The target is a DUF985 domain-containing protein from the fungal family Russulaceae, and the sequence used here may be a single domain of it.

Target sequence: MTATTTDELSFPRYVYKILSEEPPNPLSYNLPLTPLDKQDGFIHLSCGWRVPQTAALYFGSYTTIWLLRIDTSVAQAEDAHFKWGDPGCIHMYSHDETRWARMGDGVVVAVRKVEKGAEEEWGRLLNLVVEEGWLVGG

Starting minibinder, 65 residues: SLSREEEAAMSKIYGKLLDMLQAGASKEEMEAEFAKDEEMAETGNYSEDFVAQLYEVIAYFKAKQ

Predicted structure:
Amino acid sequence: MTATTTDELSFPRYVYKILSEEPPNPLSYNLPLTPLDKQDGFIHLSCGWRVPQTAALYFGSYTTIWLLRIDTSVAQAEDAHFKWGDPGCIHMYSHDETRWARMGDGVVVAVRKVEKGAEEEWGRLLNLVVEEGWLVGG
Amino acid sequence: SLSREEEAAMSKIYGKLLDMLQAGASKEEMEAEFAKDEEMAETGNYSEDFVAQLYEVIAYFKAKQ
Repeated sequence: MTATTTDELSFPRYVYKILSEEPPNPLSYNLPLTPLDKQDGFIHLSCGWRVPQTAALYFGSYTTIWLLRIDTSVAQAEDAHFKWGDPGCIHMYSHDETRWARMGDGVVVAVRKVEKGAEEEWGRLLNLVVEEGWLVGG
Repeated sequence: SLSREEEAAMSKIYGKLLDMLQAGASKEEMEAEFAKDEEMAETGNYSEDFVAQLYEVIAYFKAKQ
């Protein structure tokens, strides 16, 4: 059975991982898990509109971060499923409880490095990235 | 899915509510802002997805105060 019902509030096509360390370029097949993901047992993601505030809350001490655009359709075709957390927060799991969902090349379809000055706030800066349309829901 | 304009609006609404909460806004100030956001959702030309997500955001902040 496909999830083709109209108006069903499913997950956005594109969701985002925020990294404080530069990912490999070219992207590896598997990117390393973050400490928080390991602690909680799932990969923490944000929908497009939530990225600015997630960055403001948790990445304020970094003047450079990397946004990874994840294609949920590709991830689901492999083995992933998703749950909503707090509004705009999305948690990615493998259907195999003994494994992690894969996050890496192919599932990640774009990378954007963003920088701020020491006195700037991520929330304001990244709202502009939402407004320009890079942080899409799809 | 949200349009580009709806994504931007949601981001600004969430950020404003969070800034207010962190600045120590009173329960009355927060509830007044929730009422403004609810009225916007009820009277605007927003998608069903946007309205549903906005109500989830408002419920979340109500629970935090």

The site brings together two helical stretches of the target, around W49 and E131, a strand-to-loop junction at D86 and P87, and the C-terminal tail. The binder meets it mainly with helices 1 and 3. All structures and binding effects described here are computed by structure prediction, and none is measured in a laboratory. Substitutions are always in the binder, and each variant is compared with the baseline, the best design so far.

## Variant 1: Y60→E

Binder Y60, in helix 3, rests against target D86 and P87. Replacing it with glutamate is expected to reduce affinity. No reliable bound arrangement emerges, but the substitution probably costs ring packing against the proline while bringing a negative charge near the aspartate.

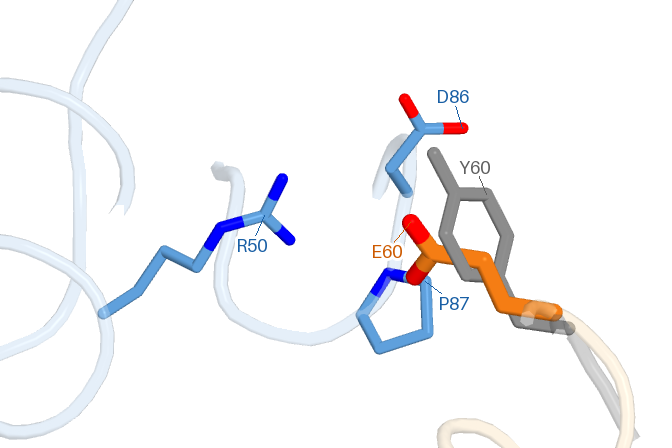
Y60→E beside target R50, D86 and P87, with the old side chain gray, the new one orange and target residues blue. Each close-up shows one of several predicted models, with close polar atoms joined by dashes; the text counts only contacts that most of the models share.

## Variant 2: S1→A + E7→I

Binder S1 grazes target G137 and G138, while E7, in helix 1, lies against target W49 and hydrogen-bonds to the backbone of W49 and G137. The pair is expected to reduce affinity, and the binder's placement becomes uncertain. Branched isoleucine may fit poorly here, though the two effects cannot be separated.

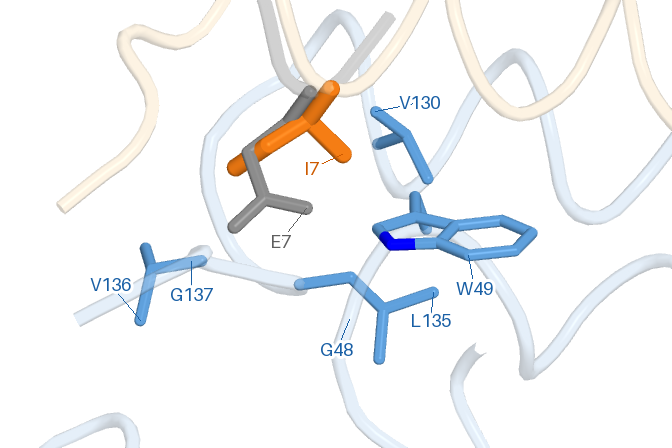
E7→I among target G48, W49, V130 and L135 to G137.

## Variant 3: E7→M + Y60→R

This variant replaces both E7, with its hydrogen bonds to the target backbone, and Y60, which covers target D86 and P87. A large reduction in affinity is expected, and the starting design remains the baseline. With no dependable complex to inspect, loss of the ring at position 60 is one plausible contributor.

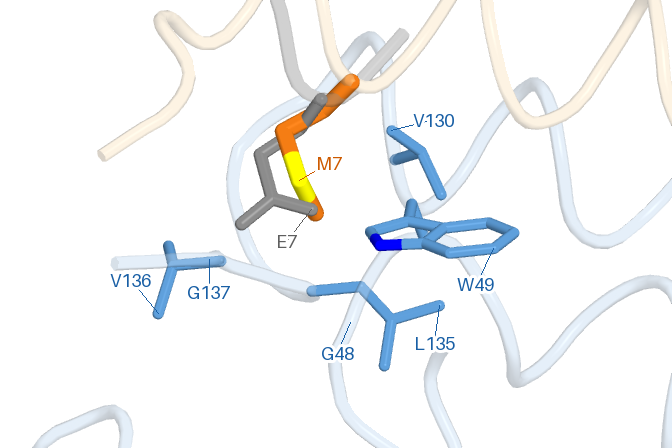
E7→M with nearby target residues, including W49, L135 and G137.

## Variant 4: E7→Y + Q22→K

E7 again gives up its hydrogen bonds to target W49 and G137, while Q22, further along helix 1, only brushes target L57. These substitutions are expected to enhance affinity, and both enter the baseline.

Y7 lies against target G48, W49, L135, V136 and G137, and binder L18 gains contact with target Q53. K22 stays as peripheral as the glutamine. The tyrosine's broad packing is therefore the likelier cause, although it is not tested alone.

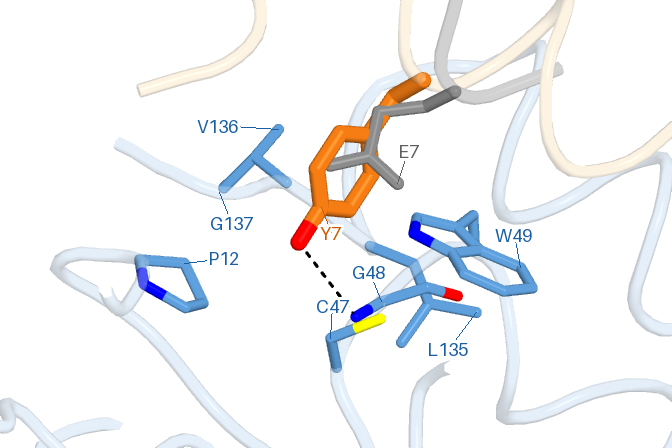
E7→Y with surrounding target residues, including G48, W49 and L135 to G137.

## Variant 5: Y60→N

Asparagine replaces the ring that sits on target D86 and P87. Predicted affinity falls sharply, and the binder cannot be placed with confidence. Because asparagine is neutral, the result suggests that lost packing matters here even without charge repulsion.

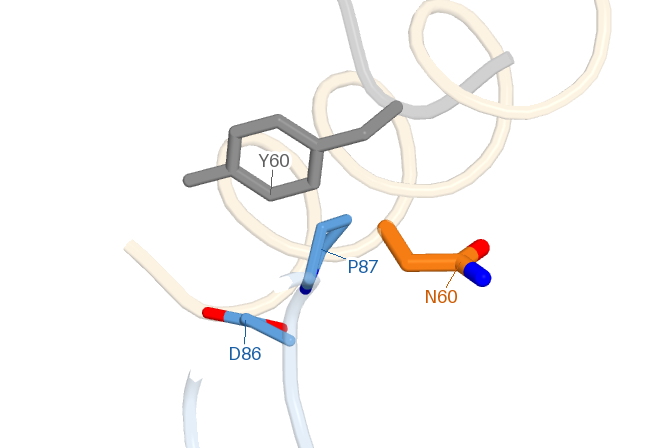
Y60→N laid onto the baseline pose, beside target D86 and P87.

## Variant 6: S1→Y + M10→F

Binder S1 lightly touches target M1, P12, G137 and G138, and M10, in helix 1, leans on target W49. Making both aromatic is expected to reduce affinity greatly. No trustworthy pose results. A rigid ring may fit the tryptophan less well than flexible methionine does, or the tyrosine may crowd the target's termini.

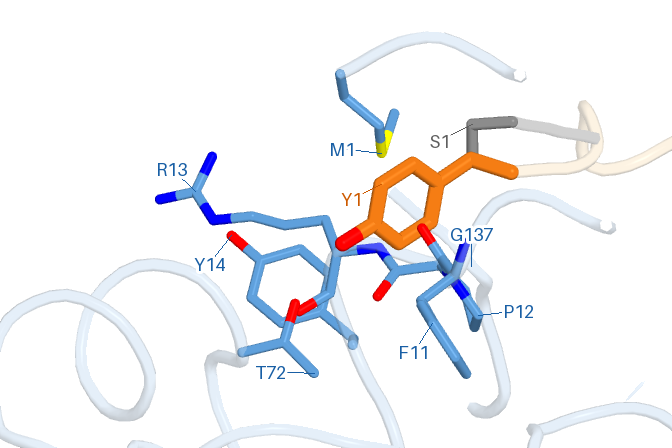
S1→Y laid onto the baseline pose, near target residues including M1, P12 and G137.

## Variant 7: M10→G + A52→R

M10 contacts target W49, whereas A52, in helix 3, scarcely reaches target L9. The expected result is much lower affinity, with no well-defined complex. Glycine removes the packing side chain and tends to destabilize helices, which could explain the loss, but the bulky arginine may share responsibility.

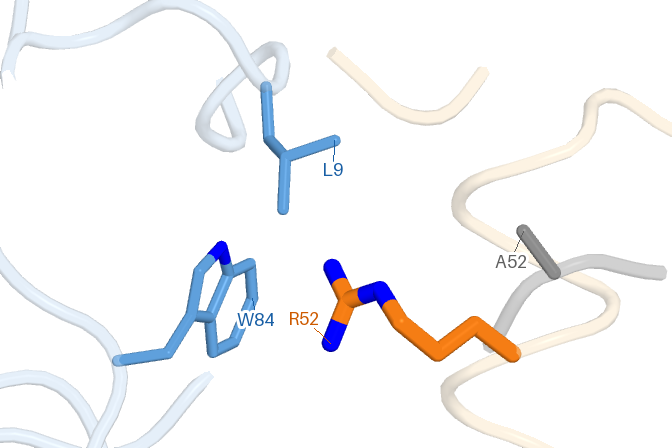
A52→R near target L9 and W84.

## Variant 8: Y7→N

Binder Y7 spans target G48, W49 and the tail from L135 to G137. Exchanging it for the much smaller asparagine is expected to enhance affinity, so N7 is carried forward.

N7 hydrogen-bonds to the backbone of target W49 and L135 while still touching W49 and G137. Binder L2 also gains a backbone-to-backbone hydrogen bond with target G137. A short, neutral amide can both donate and accept hydrogen bonds, which probably suits this exposed backbone better than glutamate or a large ring.

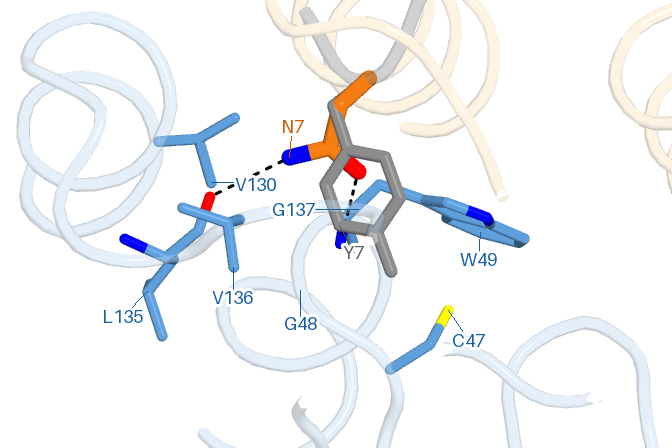
Y7→N with neighboring target residues, including W49, L135 and G137.

## Variant 9: V57→W

V57, in helix 3, nestles against target W49 and P87. Tryptophan here is expected to reduce affinity severely. The prediction settles on no reliable pose, plausibly because a space suited to valine cannot hold an indole ring.

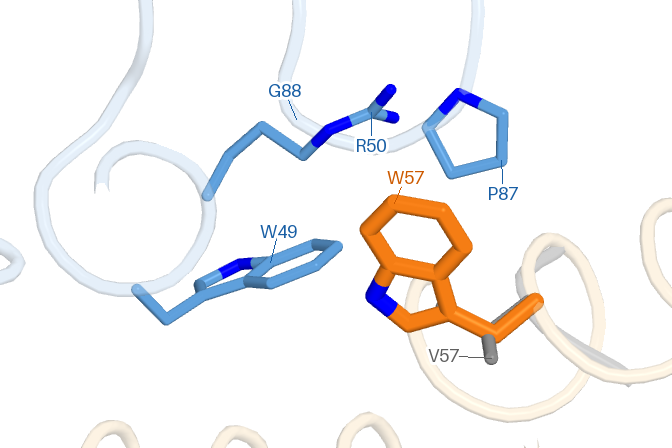
V57→W laid onto the baseline pose, with target W49, R50, P87 and G88.

## Variant 10: L2→E + R4→M

L2, in the binder's opening loop, lies against target G137 and pairs with its backbone. R4, in helix 1, hydrogen-bonds to the backbone of target E131 and E132. Together the substitutions bring a large predicted loss of affinity.

E2 makes no lasting contact, and M4 simply rests on target G133. Losing hydrogen bonds at both positions probably loosens this end of the binder.

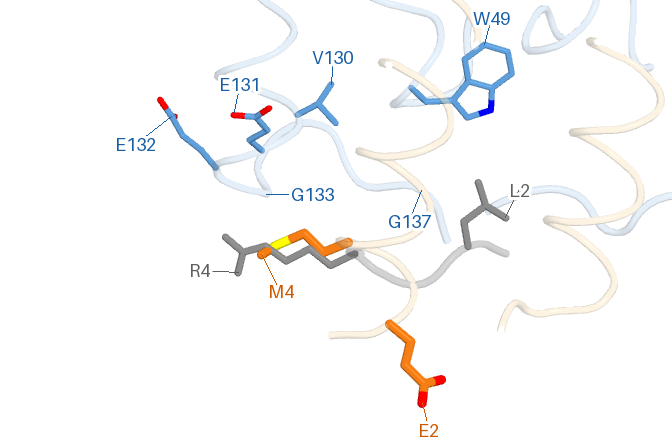
L2→E + R4→M near target residues including E131, E132, G133 and G137.

## Variant 11: L2→T + L18→A

L2 holds target G137, while L18, in helix 1, now only skims target Q53. Affinity is expected to stay about the same, and neither substitution is kept.

T2 makes only glancing contact with target G137 and G138, and A18 has no steady partner. Binder R4 loses its bond to target E132 but gains packing on G133. Neither leucine appears essential, which hints that the previous loss comes from removing R4 or adding a negative charge.

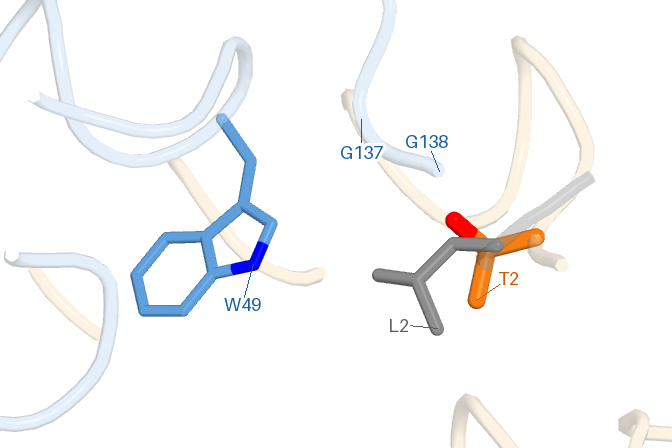
L2→T beside target W49, G137 and G138.

## Variant 12: Y14→R + Y60→L

Y14, in helix 1, lies across target W49, R50 and Q53, and Y60 covers target D86 and P87. Removing both rings is expected to reduce affinity substantially, and the bound arrangement is uncertain. Arginine may be repelled by target R50, and leucine lacks a flat face for the proline, but neither effect is isolated.

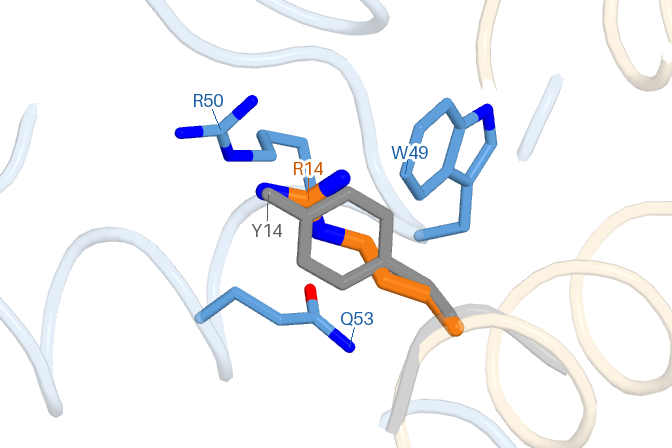
Y14→R laid onto the baseline pose, with target W49, R50 and Q53.

## Variant 13: S11→A + Y60→F

S11, in helix 1, touches target W49 and hydrogen-bonds to target N127, while Y60 meets target D86 and P87. Each substitution removes a hydroxyl. The pair is expected to enhance affinity and joins the baseline.

A11 gives up the hydrogen bond but sits against target W49 and V130. F60 preserves the ring's contacts, and binder R4 adds packing on target G133. Alanine favors helices and may better suit these nonpolar neighbors, while the tyrosine hydroxyl seems dispensable. Either change could supply the gain.

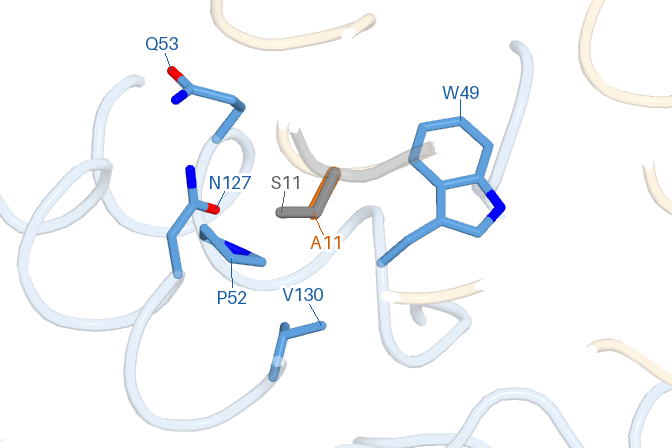
S11→A among target W49, P52, Q53, N127 and V130.

## Variant 14: Q53→S

The binder's own Q53, in helix 3, hydrogen-bonds to target W49. Shortening it to serine leaves predicted affinity essentially unchanged, and the baseline keeps glutamine. S53 has no consistent contact, and binder V57 loses its packing on target P87. The contacts do not explain why these losses cost so little.

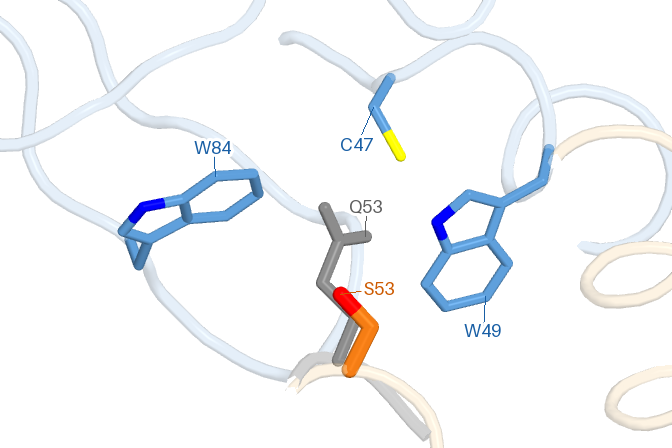
Binder Q53→S near target C47, W49 and W84.

## Variant 15: L2→W + Y14→N

L2 pairs with target G137, and Y14 covers target W49, R50 and Q53, with a hydrogen bond to R50. This variant is expected to reduce affinity markedly.

The binder shifts. W2 reaches target W49 and G138, while N14 touches W49 and hydrogen-bonds to target Q53, leaving R50 behind. Binder N7 trades its hold on W49 for a bond to the target's G137 backbone, binder Q53 settles against W49, and V57 leaves target P87. The missing tyrosine ring, the added tryptophan or both may drive this rearrangement.

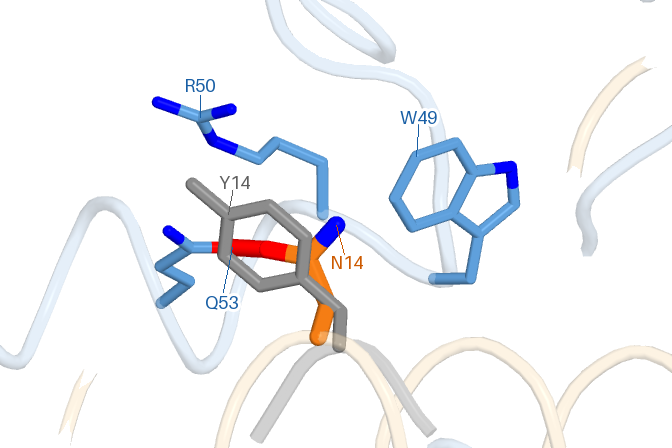
Y14→N beside target W49, R50 and Q53.

## Variant 16: Y14→E

Here Y14 alone is replaced, removing the ring that lies on target W49, R50 and Q53. A steep drop in affinity is expected, and no convincing pose is found. Glutamate could in principle pair with target R50, but charge apparently cannot replace aromatic packing, consistent with the other variants at this position.

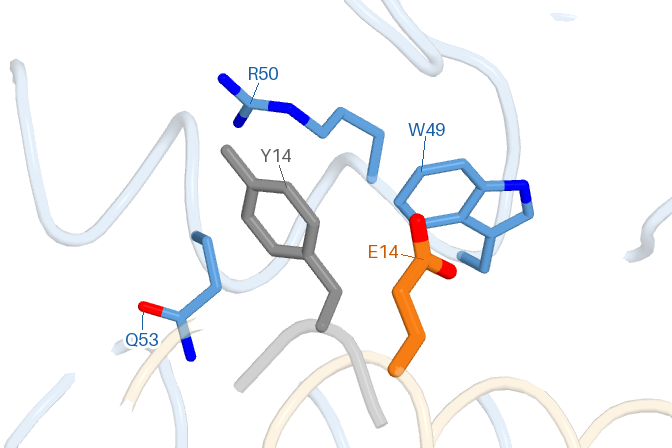
Y14→E laid onto the baseline pose, with target W49, R50 and Q53.

## Variant 17: L21→H

L21, in helix 1, has no steady contact with the target. Histidine is expected to make little difference to affinity and is not adopted. H21 also finds no partner, so the position probably lies outside the interface.

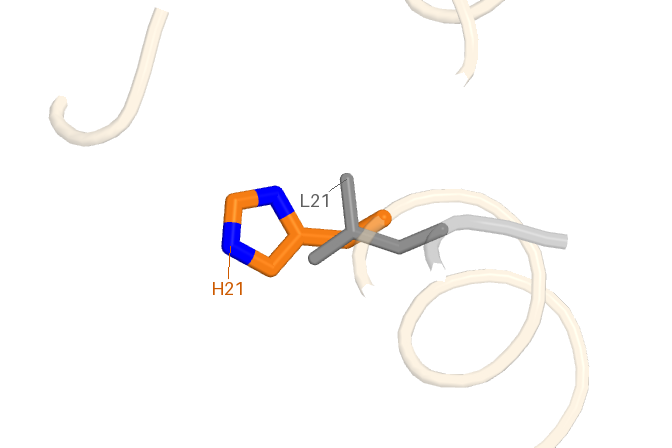
L21→H, with no target residue close enough to be drawn.

## The final design and what the target favors

The best design is variant 13, which carries E7→N + S11→A + Q22→K + Y60→F relative to the start. It is expected to have much higher affinity than the starting design, and its interface is predicted with confidence.

Final sequence: SLSREENAAMAKIYGKLLDMLKAGASKEEMEAEFAKDEEMAETGNYSEDFVAQLYEVIAFFKAKQ

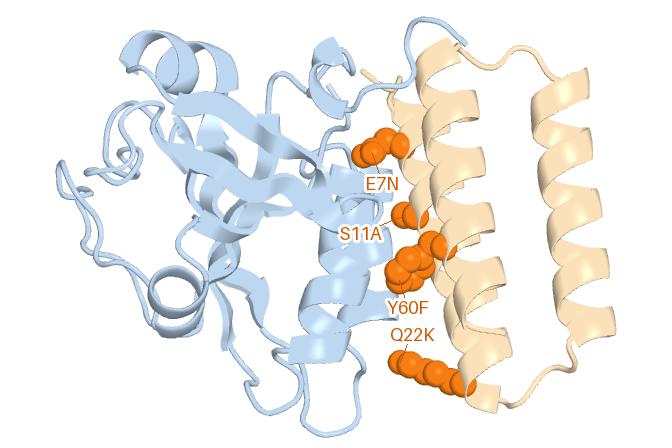
The final complex, with the target pale blue, the binder pale orange and side chains that differ from the start as orange spheres.

The predictions favor a binder that surrounds target W49, here with N7, M10, A11, Y14 and V57. At position 7 they prefer a short amide that can hydrogen-bond to the target backbone. They favor aromatic rings at position 14, against target W49, R50 and Q53, and at position 60, against target D86 and P87, with compact valine at 57. Paired substitutions also point, less firmly, to flexible methionine at 10, alanine at 11 and arginine at 4. Binder K12 forms a salt bridge with target E131, but its contribution is untested.

Binder positions 18, 21 and 53 appear tolerant, and position 2 accepts threonine. The predictions disfavor charged or small polar replacements for the rings at 14 and 60, a bulky residue at 57, and possibly glycine or a rigid ring at 10.